# Side-chain swaps in a nanobody against Mycoplasma NusB

The target is the transcription antitermination protein NusB from Mycoplasma.

Target sequence: MSQTKSRMNVINVIYIAELTGEELTKFNIREDYDLSENELKALDWIIEKNLLLKKLITKFTKDSWKWERIAPLERAMLIFGAFELSFRDKKIVINEIVILAKKYIYEESYKFINAILDKVADYYESKKQN

Starting nanobody, numbered sequentially like the target: QVQLVESGGGLVQAGGSLRLSCAASGFTSDIFLIAWYRQAPGKEREWVAAITYSSGFRKYADSVKGRFTISRDNAKNTVYLQMNSLKPEDTAVYYCYVYVKRDYWGQGTQVTVSA

Modelled complex:
């Protein structure tokens, strides 16, 4: 299965949770969805760190933005991007997520996603330096 | 022009079945997700069922799980909601929701379940 397909599978699950308001912790991902072992491991990590990921993303939004004001698919892409940035090269992650954003969400929203993920990556890099 | 046309609503006795349809037309991009929402009088609109286009992943609200089934016919750009074992609590206006780069809503179809 291609890496792009795997990203989309994980993003699809996150998106359903963000759209419906159902907590991702309550999803039965192993019974309900045909996911690879790596996709399941990614979702397990995202579920465990969900609050921290959302908190990190909202740290870099403008003061007037609340999490709920970010569109659900944008939220899903940001959550997945923040997860992937924790272990994968910044340029690869941001490029791949921005390609998906350009394809699937409204016109200028990829710029917002790019800007936020860029700041998340800088945050992770600063933590490596202590 | 984007159009969503719901159909299949009506009056049914408790325990009965209905099949709702949502026909989507006028889209120039691939549909990402289709969902059904419902709103009973005096209540907030609530999500009922959703299906993603690329992965075919489905999710149901707890109140309808096991009784409702969402499905799609890609050739017709139509999504269905099969509603079985209907209860008076299922009485609502049912709305089709489509995400294609932004969200779109249908005008709704009335479902009334009598005791």
């Amino acid at each position: 299965m291609s890496q792009t397909k795997s990203r989309m599978n994980v993003i699809n699950v996150i998106y359903i949770a963000e759209l419906t308001g159902e907590e991702l912790t309550k999803f039965n991902i192993r019974e309900d969805y045909d996911l690879s072992e790596n996709e399941l491991k990614a979702l397990d990590w995202i579920i465990e760190k969900n609050l921290l990921l959302k908190k990190l993303i909202t740290k870099f939004t403008k003061d007037s933005w609340k999490w709920e004001r970010i569109a659900p698919l944008e939220r899903a892409m940001l959550i997945f991007g923040a997860f992937e940035l924790s272990f994968r090269d910044k340029k690869i992650v941001i490029n791949e997520i921005v390609i998906l954003a350009k394809k699937y969400i409204y016109e200028e929203s990829y710029k917002f996603i790019n800007a936020i993920l860029d700041k998340v990556a800088d945050y992770y890099e600063s933590k490596k330096q202590n | 022009q984007v159009q969503l046309v719901e159909s299949g609503g009506g009056l049914v006795q408790a325990g009965g079945s209905l099949r709702l349809s949502c026909a989507a037309s006028g889209f120039t991009s691939d549909i990402f997700l289709i969902a059904w929402y419902r709103q009973a009088p005096g209540k907030e609109r609530e999500w009922v069922a959703a299906i993603t286009y690329s992965s075919g992943f489905r999710k149901y609200a707890d109140s309808v799980k096991g009784r409702f089934t969402i499905s799609r016919d890609n050739a017709k750009n139509t999504v269905y909601l099969q509603m079985n074992s209907l209860k008076p609590e299922d009485t609502a206006v049912y709305y089709c929701y489509v995400y294609v780069k932004r969200d779109y809503w249908g005008q709704g179809t009335q479902v009334t379940v009598s005791a």

All structures and binding effects here are computed, not measured.

## Leu33→Phe and Lys101→Ser

Introduced into the starting nanobody, Leu33→Phe in CDR1 and Lys101→Ser in CDR3 produce a large loss in predicted binding. Phe33 meets the same target residues as leucine, Tyr15 and Leu19. Lys101 lies against target Tyr104 and Ile105 and hydrogen-bonds to the target backbone at Lys102 and Tyr106, whereas serine only rests on Tyr106. Losing that anchorage is a plausible cause, though the bulkier Phe33 may contribute. The starting nanobody remains the working design.

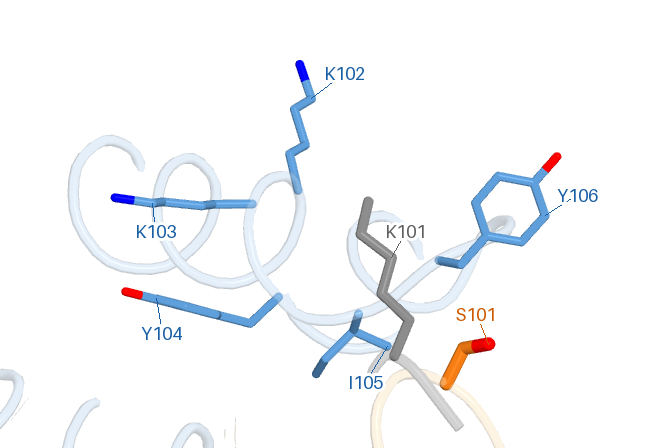
Lys101→Ser beside target residues Lys102 to Tyr106, with the old side chain gray, the new one orange and the target blue. Dashes in these pictures mark polar contacts in a single prediction; the text counts only contacts that most of the models share.

## Thr52→Ile and Tyr99→His

Predicted affinity following Thr52→Ile in CDR2 and Tyr99→His in CDR3 turns out higher. Ile52 gives up threonine's hydrogen bond to target Asn12, but still packs against Asn12 and Ile16 and now reaches Tyr15. His99 stays on target Leu73 and adds a hydrogen bond to the Tyr104 backbone.

Nearby, binder Arg102 gains packing and a hydrogen bond with target Tyr106, while binder Ser54 and Ser55 lose their hydrogen bonds to the target. The added nonpolar cover and CDR3 bonds appear to outweigh those losses, although neither swap can be credited alone. Both enter the working design.

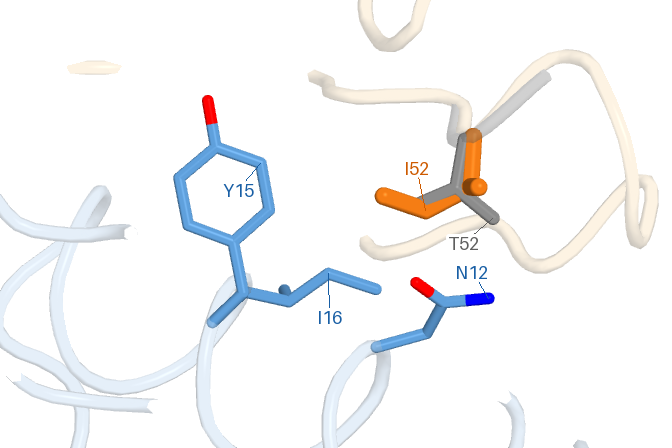
Thr52→Ile with target Asn12, Tyr15 and Ile16.

## Phe57→Ile and Arg58→Val

The CDR2 mutant carrying Phe57→Ile and Arg58→Val has lower predicted affinity than the working design. Phe57 spreads across target Asn9, Asn12, Val13, Tyr33 and Leu35, while the shorter, branched isoleucine reaches only Ile16 and Tyr33. Val58 merely grazes target Tyr33, without the backbone hydrogen bond that Arg58 makes. Either change could loosen this edge of the interface, and neither is kept.

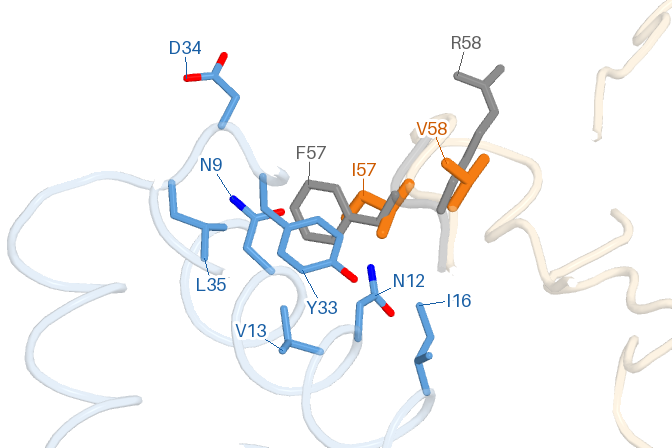
Phe57→Ile and Arg58→Val near target Asn9, Asn12, Val13, Ile16, Tyr33 and Leu35.

## Phe32→Asp and Phe57→Tyr

When Phe32→Asp in CDR1 and Phe57→Tyr are introduced into the working design, modelled binding is weakened. Phe32 sits among target Met8, Tyr15, Leu73 and Tyr104; aspartate retains only Tyr104, and binder His99 also loses its contacts. Tyr57 leaves target Asn9 and Asn12 but hydrogen-bonds to the Asp34 backbone. A small charged group in a largely nonpolar pocket seems the likelier problem, though the pairing leaves this open. Both swaps are dropped.

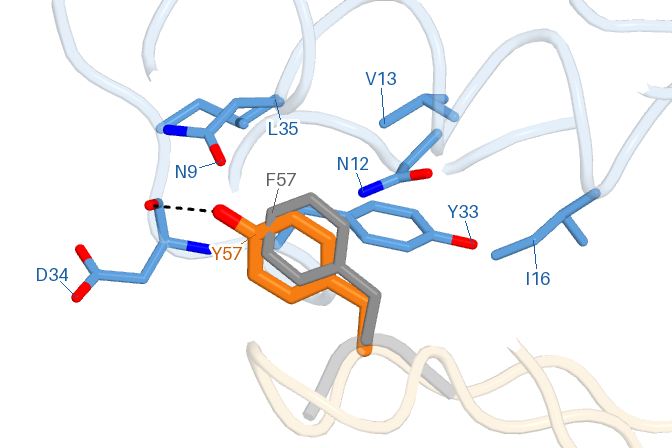
Phe57→Tyr near target Asn9, Asn12, Val13, Tyr33, Asp34 and Leu35.

## Phe57→Met

Introduced on its own, Phe57→Met produces a gain in predicted binding. Methionine keeps the ring's contacts with target Asn9, Asn12, Val13 and Tyr33 and loses Leu35, so the contacts alone do not explain the gain. A flexible, unbranched side chain may settle against the target helix more easily. Met57 joins the working design.

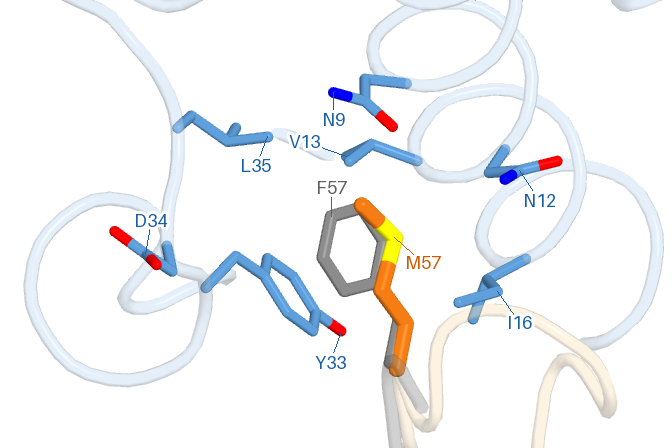
Phe57→Met near target Asn9, Asn12, Val13, Tyr33 and Leu35.

## Asp30→Glu

Computed affinity following Asp30→Glu in CDR1 is about the same. Neither residue has a lasting contact with the target, so lengthening the side chain while keeping its charge presumably alters little. The working design keeps Asp30.

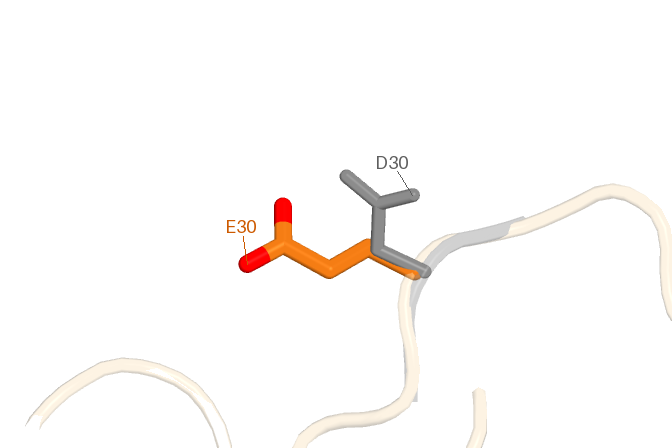
Asp30→Glu, with no target residue close enough to draw.

## Phe32→Tyr and Arg58→Lys

The mutant with Phe32→Tyr and Arg58→Lys has higher predicted affinity than the working design. Tyr32 preserves the packing against target Met8, Tyr15, Leu73 and Tyr104, and adds contact and a hydrogen bond with Asn12. Lys58 makes the same backbone hydrogen bond to target Tyr33 as arginine, and binder Lys101 shifts its packing from target Ile105 to Tyr106.

A hydroxyl meeting the pocket's polar rim is an appealing explanation, but the lysine swap may share the credit. Both are carried forward.

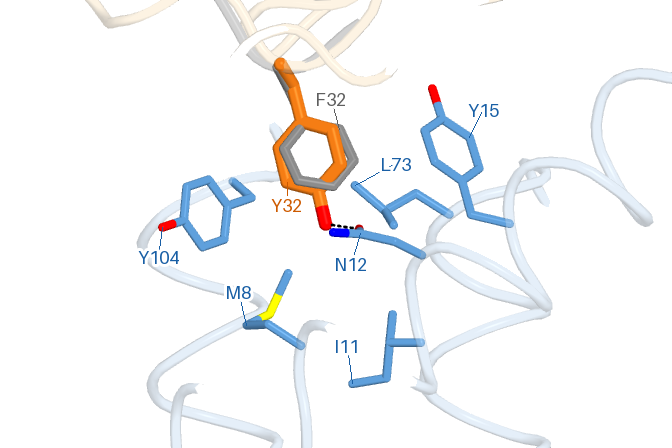
Phe32→Tyr among target Met8, Ile11, Asn12, Tyr15, Leu73 and Tyr104.

## Lys59→Phe

When Lys59→Phe is introduced into CDR2, predicted binding is weakened. The ring keeps lysine's contacts with target Ile16 and Phe27 and adds Tyr33. Binder Trp47 also reaches target Phe27, and binder Asp62 no longer sits near the like-charged target Glu22. Against these apparent benefits, binder Met57 loses target Val13. The contacts do not readily explain the result, though the ring may disturb its neighbour's fit. Lys59 stays.

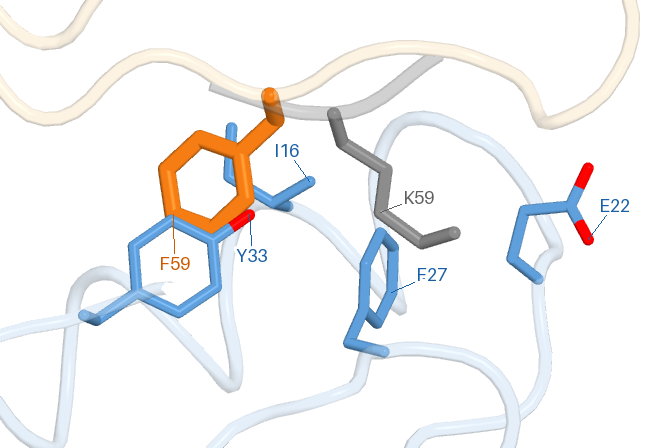
Lys59→Phe with target Ile16, Glu22, Phe27 and Tyr33.

## Asp30→Glu and Tyr53→Met

Introduced together, Asp30→Glu and the CDR2 swap Tyr53→Met produce essentially no net change in predicted binding. Neither position engages the target consistently, before or after. Binder Lys101 regains target Ile105 without evident benefit, and the working design is unchanged.

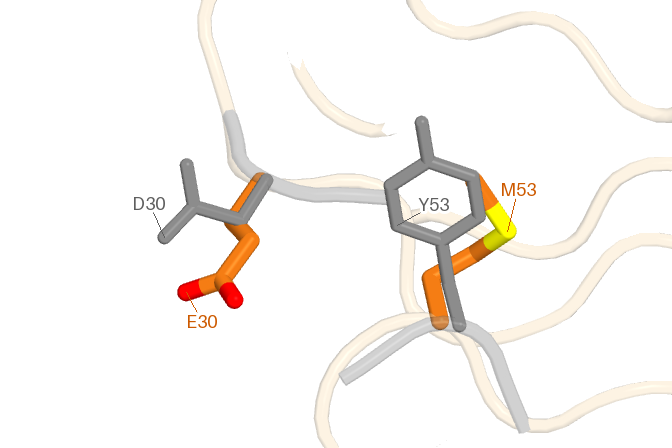
Asp30→Glu and Tyr53→Met, with no target residue near enough to show.

## Tyr32→Leu

Modelled affinity following Tyr32→Leu turns out roughly unchanged. Leucine loses the packing and hydrogen bond with target Asn12 but still touches Met8, Tyr15, Leu73 and Tyr104. Meanwhile binder Lys101 gains a hydrogen bond to the target Lys102 backbone and contact with Lys103 and Tyr104. Nonpolar filling may therefore matter more at position 32 than a ring or hydroxyl, unless Lys101 is compensating. Tyr32 is retained.

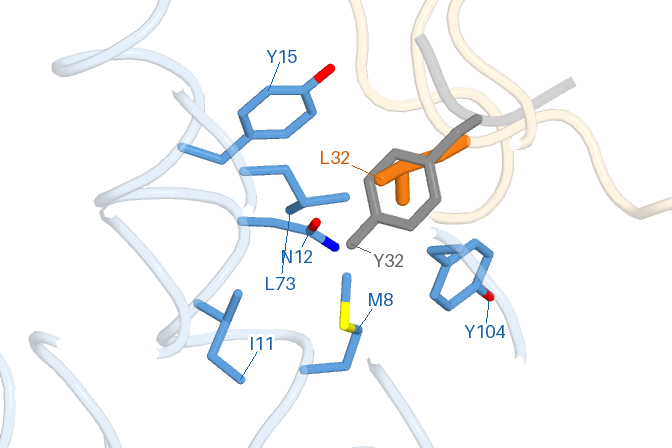
Tyr32→Leu among target Met8, Ile11, Asn12, Tyr15, Leu73 and Tyr104.

## Tyr32→Arg and Ile52→Glu

The mutant combining Tyr32→Arg and Ile52→Glu has far lower predicted affinity than the working design. It cannot be placed reliably on the target, so its contacts are unknown. Tyr32 and Ile52 both cover target Asn12 and Tyr15 along with adjacent hydrophobic residues, and burying charges there probably carries a high cost in lost hydration. Neither swap is adopted.

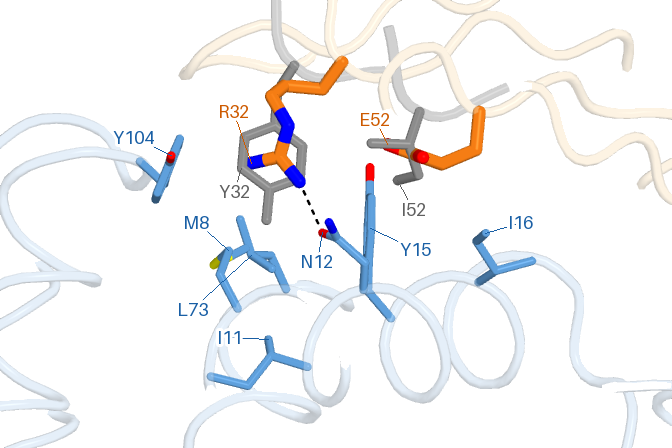
Tyr32→Arg and Ile52→Glu with target Met8, Asn12, Tyr15, Ile16, Leu73 and Tyr104.

## Asp30→Glu in the Tyr32, Lys58 background

When Asp30→Glu is introduced alone into the current working design, predicted binding is left essentially unchanged. Position 30 again forms no stable contact. Binder Lys101 picks up target Tyr104 and Ile105, suggesting that its side chain can shift with little consequence. Asp30 remains.

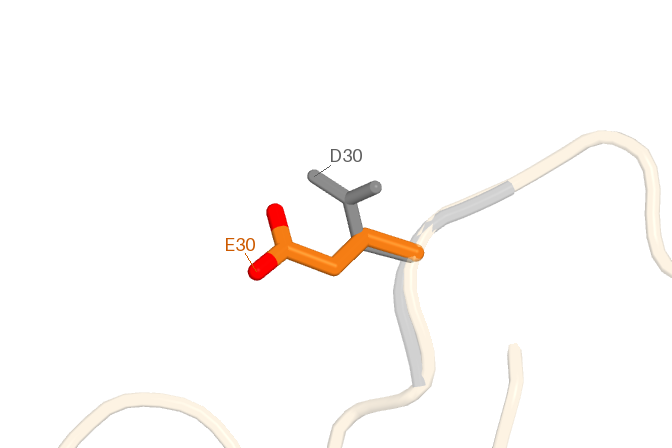
Asp30→Glu, with no target residue within drawing range.

## Asp30→Glu and Ser55→Thr

Introduced into the working design, Asp30→Glu and the CDR2 swap Ser55→Thr produce no appreciable change in computed binding. Glu30 still finds no partner. Ser55 has no persistent contact in this background, and threonine only brushes target Asn12, probably too lightly to matter. The pair is set aside.

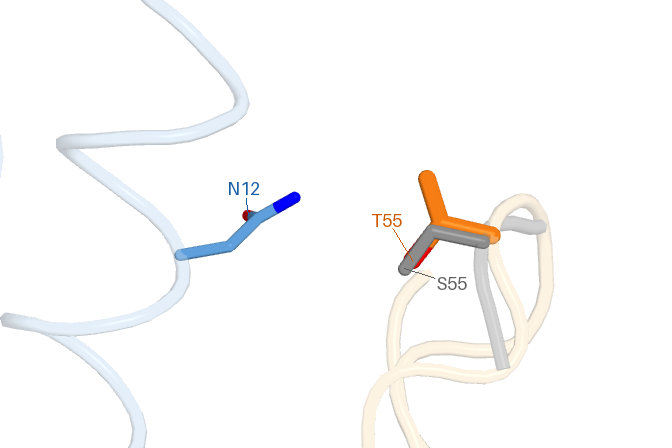
Ser55→Thr beside target Asn12.

## Ser29→Tyr

Expected affinity following Ser29→Tyr in CDR1 turns out much the same. Neither serine nor the larger ring settles against the target. Binder Lys101 hydrogen-bonds to the target Lys102 backbone again, with no clear benefit. The working design keeps Ser29.

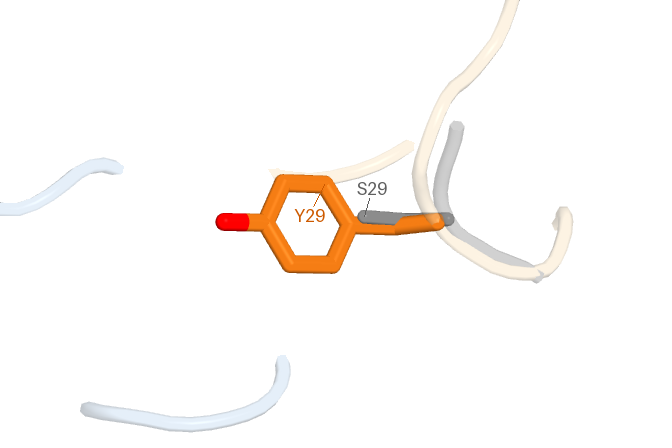
Ser29→Tyr, with no target residue close enough to appear.

## Leu33→Glu

The Leu33→Glu mutant has far lower predicted affinity than the working design. Leucine lies against target Tyr15 and Leu19; glutamate keeps Tyr15 and hydrogen-bonds to it, but loses Leu19. Binder Tyr97 also loses target Leu19, and binder Trp47 and Lys101 stop packing against target Glu22 and Tyr106, respectively. Even a new salt bridge between binder Lys59 and target Glu22 does not compensate, which suggests that nonpolar cover of Leu19 is worth more than these polar gains. Leu33 stays.

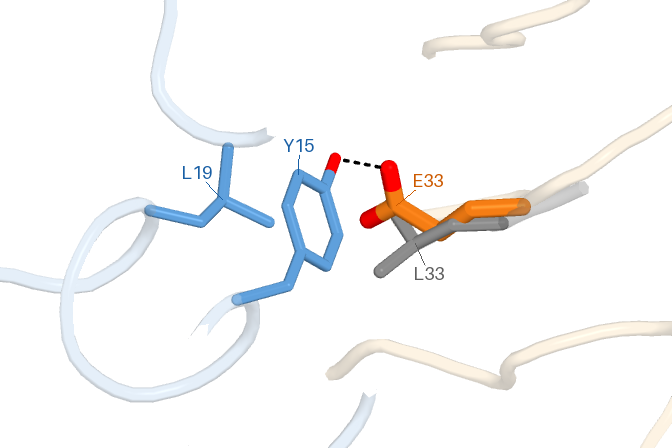
Leu33→Glu with target Tyr15 and Leu19.

## The resulting design

The best design overall carries Phe32→Tyr, Thr52→Ile, Phe57→Met, Arg58→Lys and Tyr99→His. It is predicted to bind far better than the starting nanobody, and its interface is modelled with confidence.

Final sequence: QVQLVESGGGLVQAGGSLRLSCAASGFTSDIYLIAWYRQAPGKEREWVAAIIYSSGMKKYADSVKGRFTISRDNAKNTVYLQMNSLKPEDTAVYYCYVHVKRDYWGQGTQVTVSA

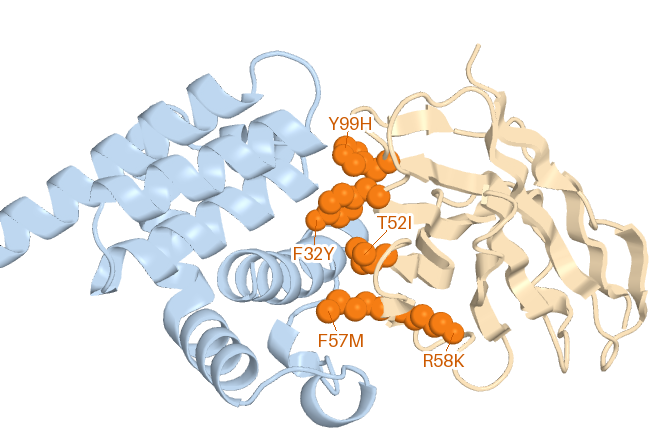
The whole final complex, with the target pale blue, the binder pale orange and the side chains that differ from the start as orange spheres.

## What NusB wants from a binder

The predictions favor nonpolar cover along the target helix from Met8 to Thr20. On the binder, this means a sizeable uncharged residue at 32, where tyrosine and leucine fare similarly, Ile52 over target Tyr15 and Ile16, and Leu33 with Tyr97 around target Leu19. Framework Trp47 extends the cover to target Thr20. Methionine is preferred at binder position 57, the only gain traced to a single swap, and lysine is preferred to phenylalanine at 59.

Hydrogen bonds flank this core in the favored design. Binder position 58 makes a backbone bond with target Tyr33, binder His99 bonds to the target Tyr104 backbone, and binder Lys101 and Arg102 hold target Tyr106.

The predictions disfavor glutamate at binder position 33. On the weaker evidence of paired swaps, they also argue against charge at 32 or 52 and against shortening Lys101. The swaps tried at binder positions 29, 30, 53 and 55 offer little, and extra contacts alone do not guarantee better predicted binding.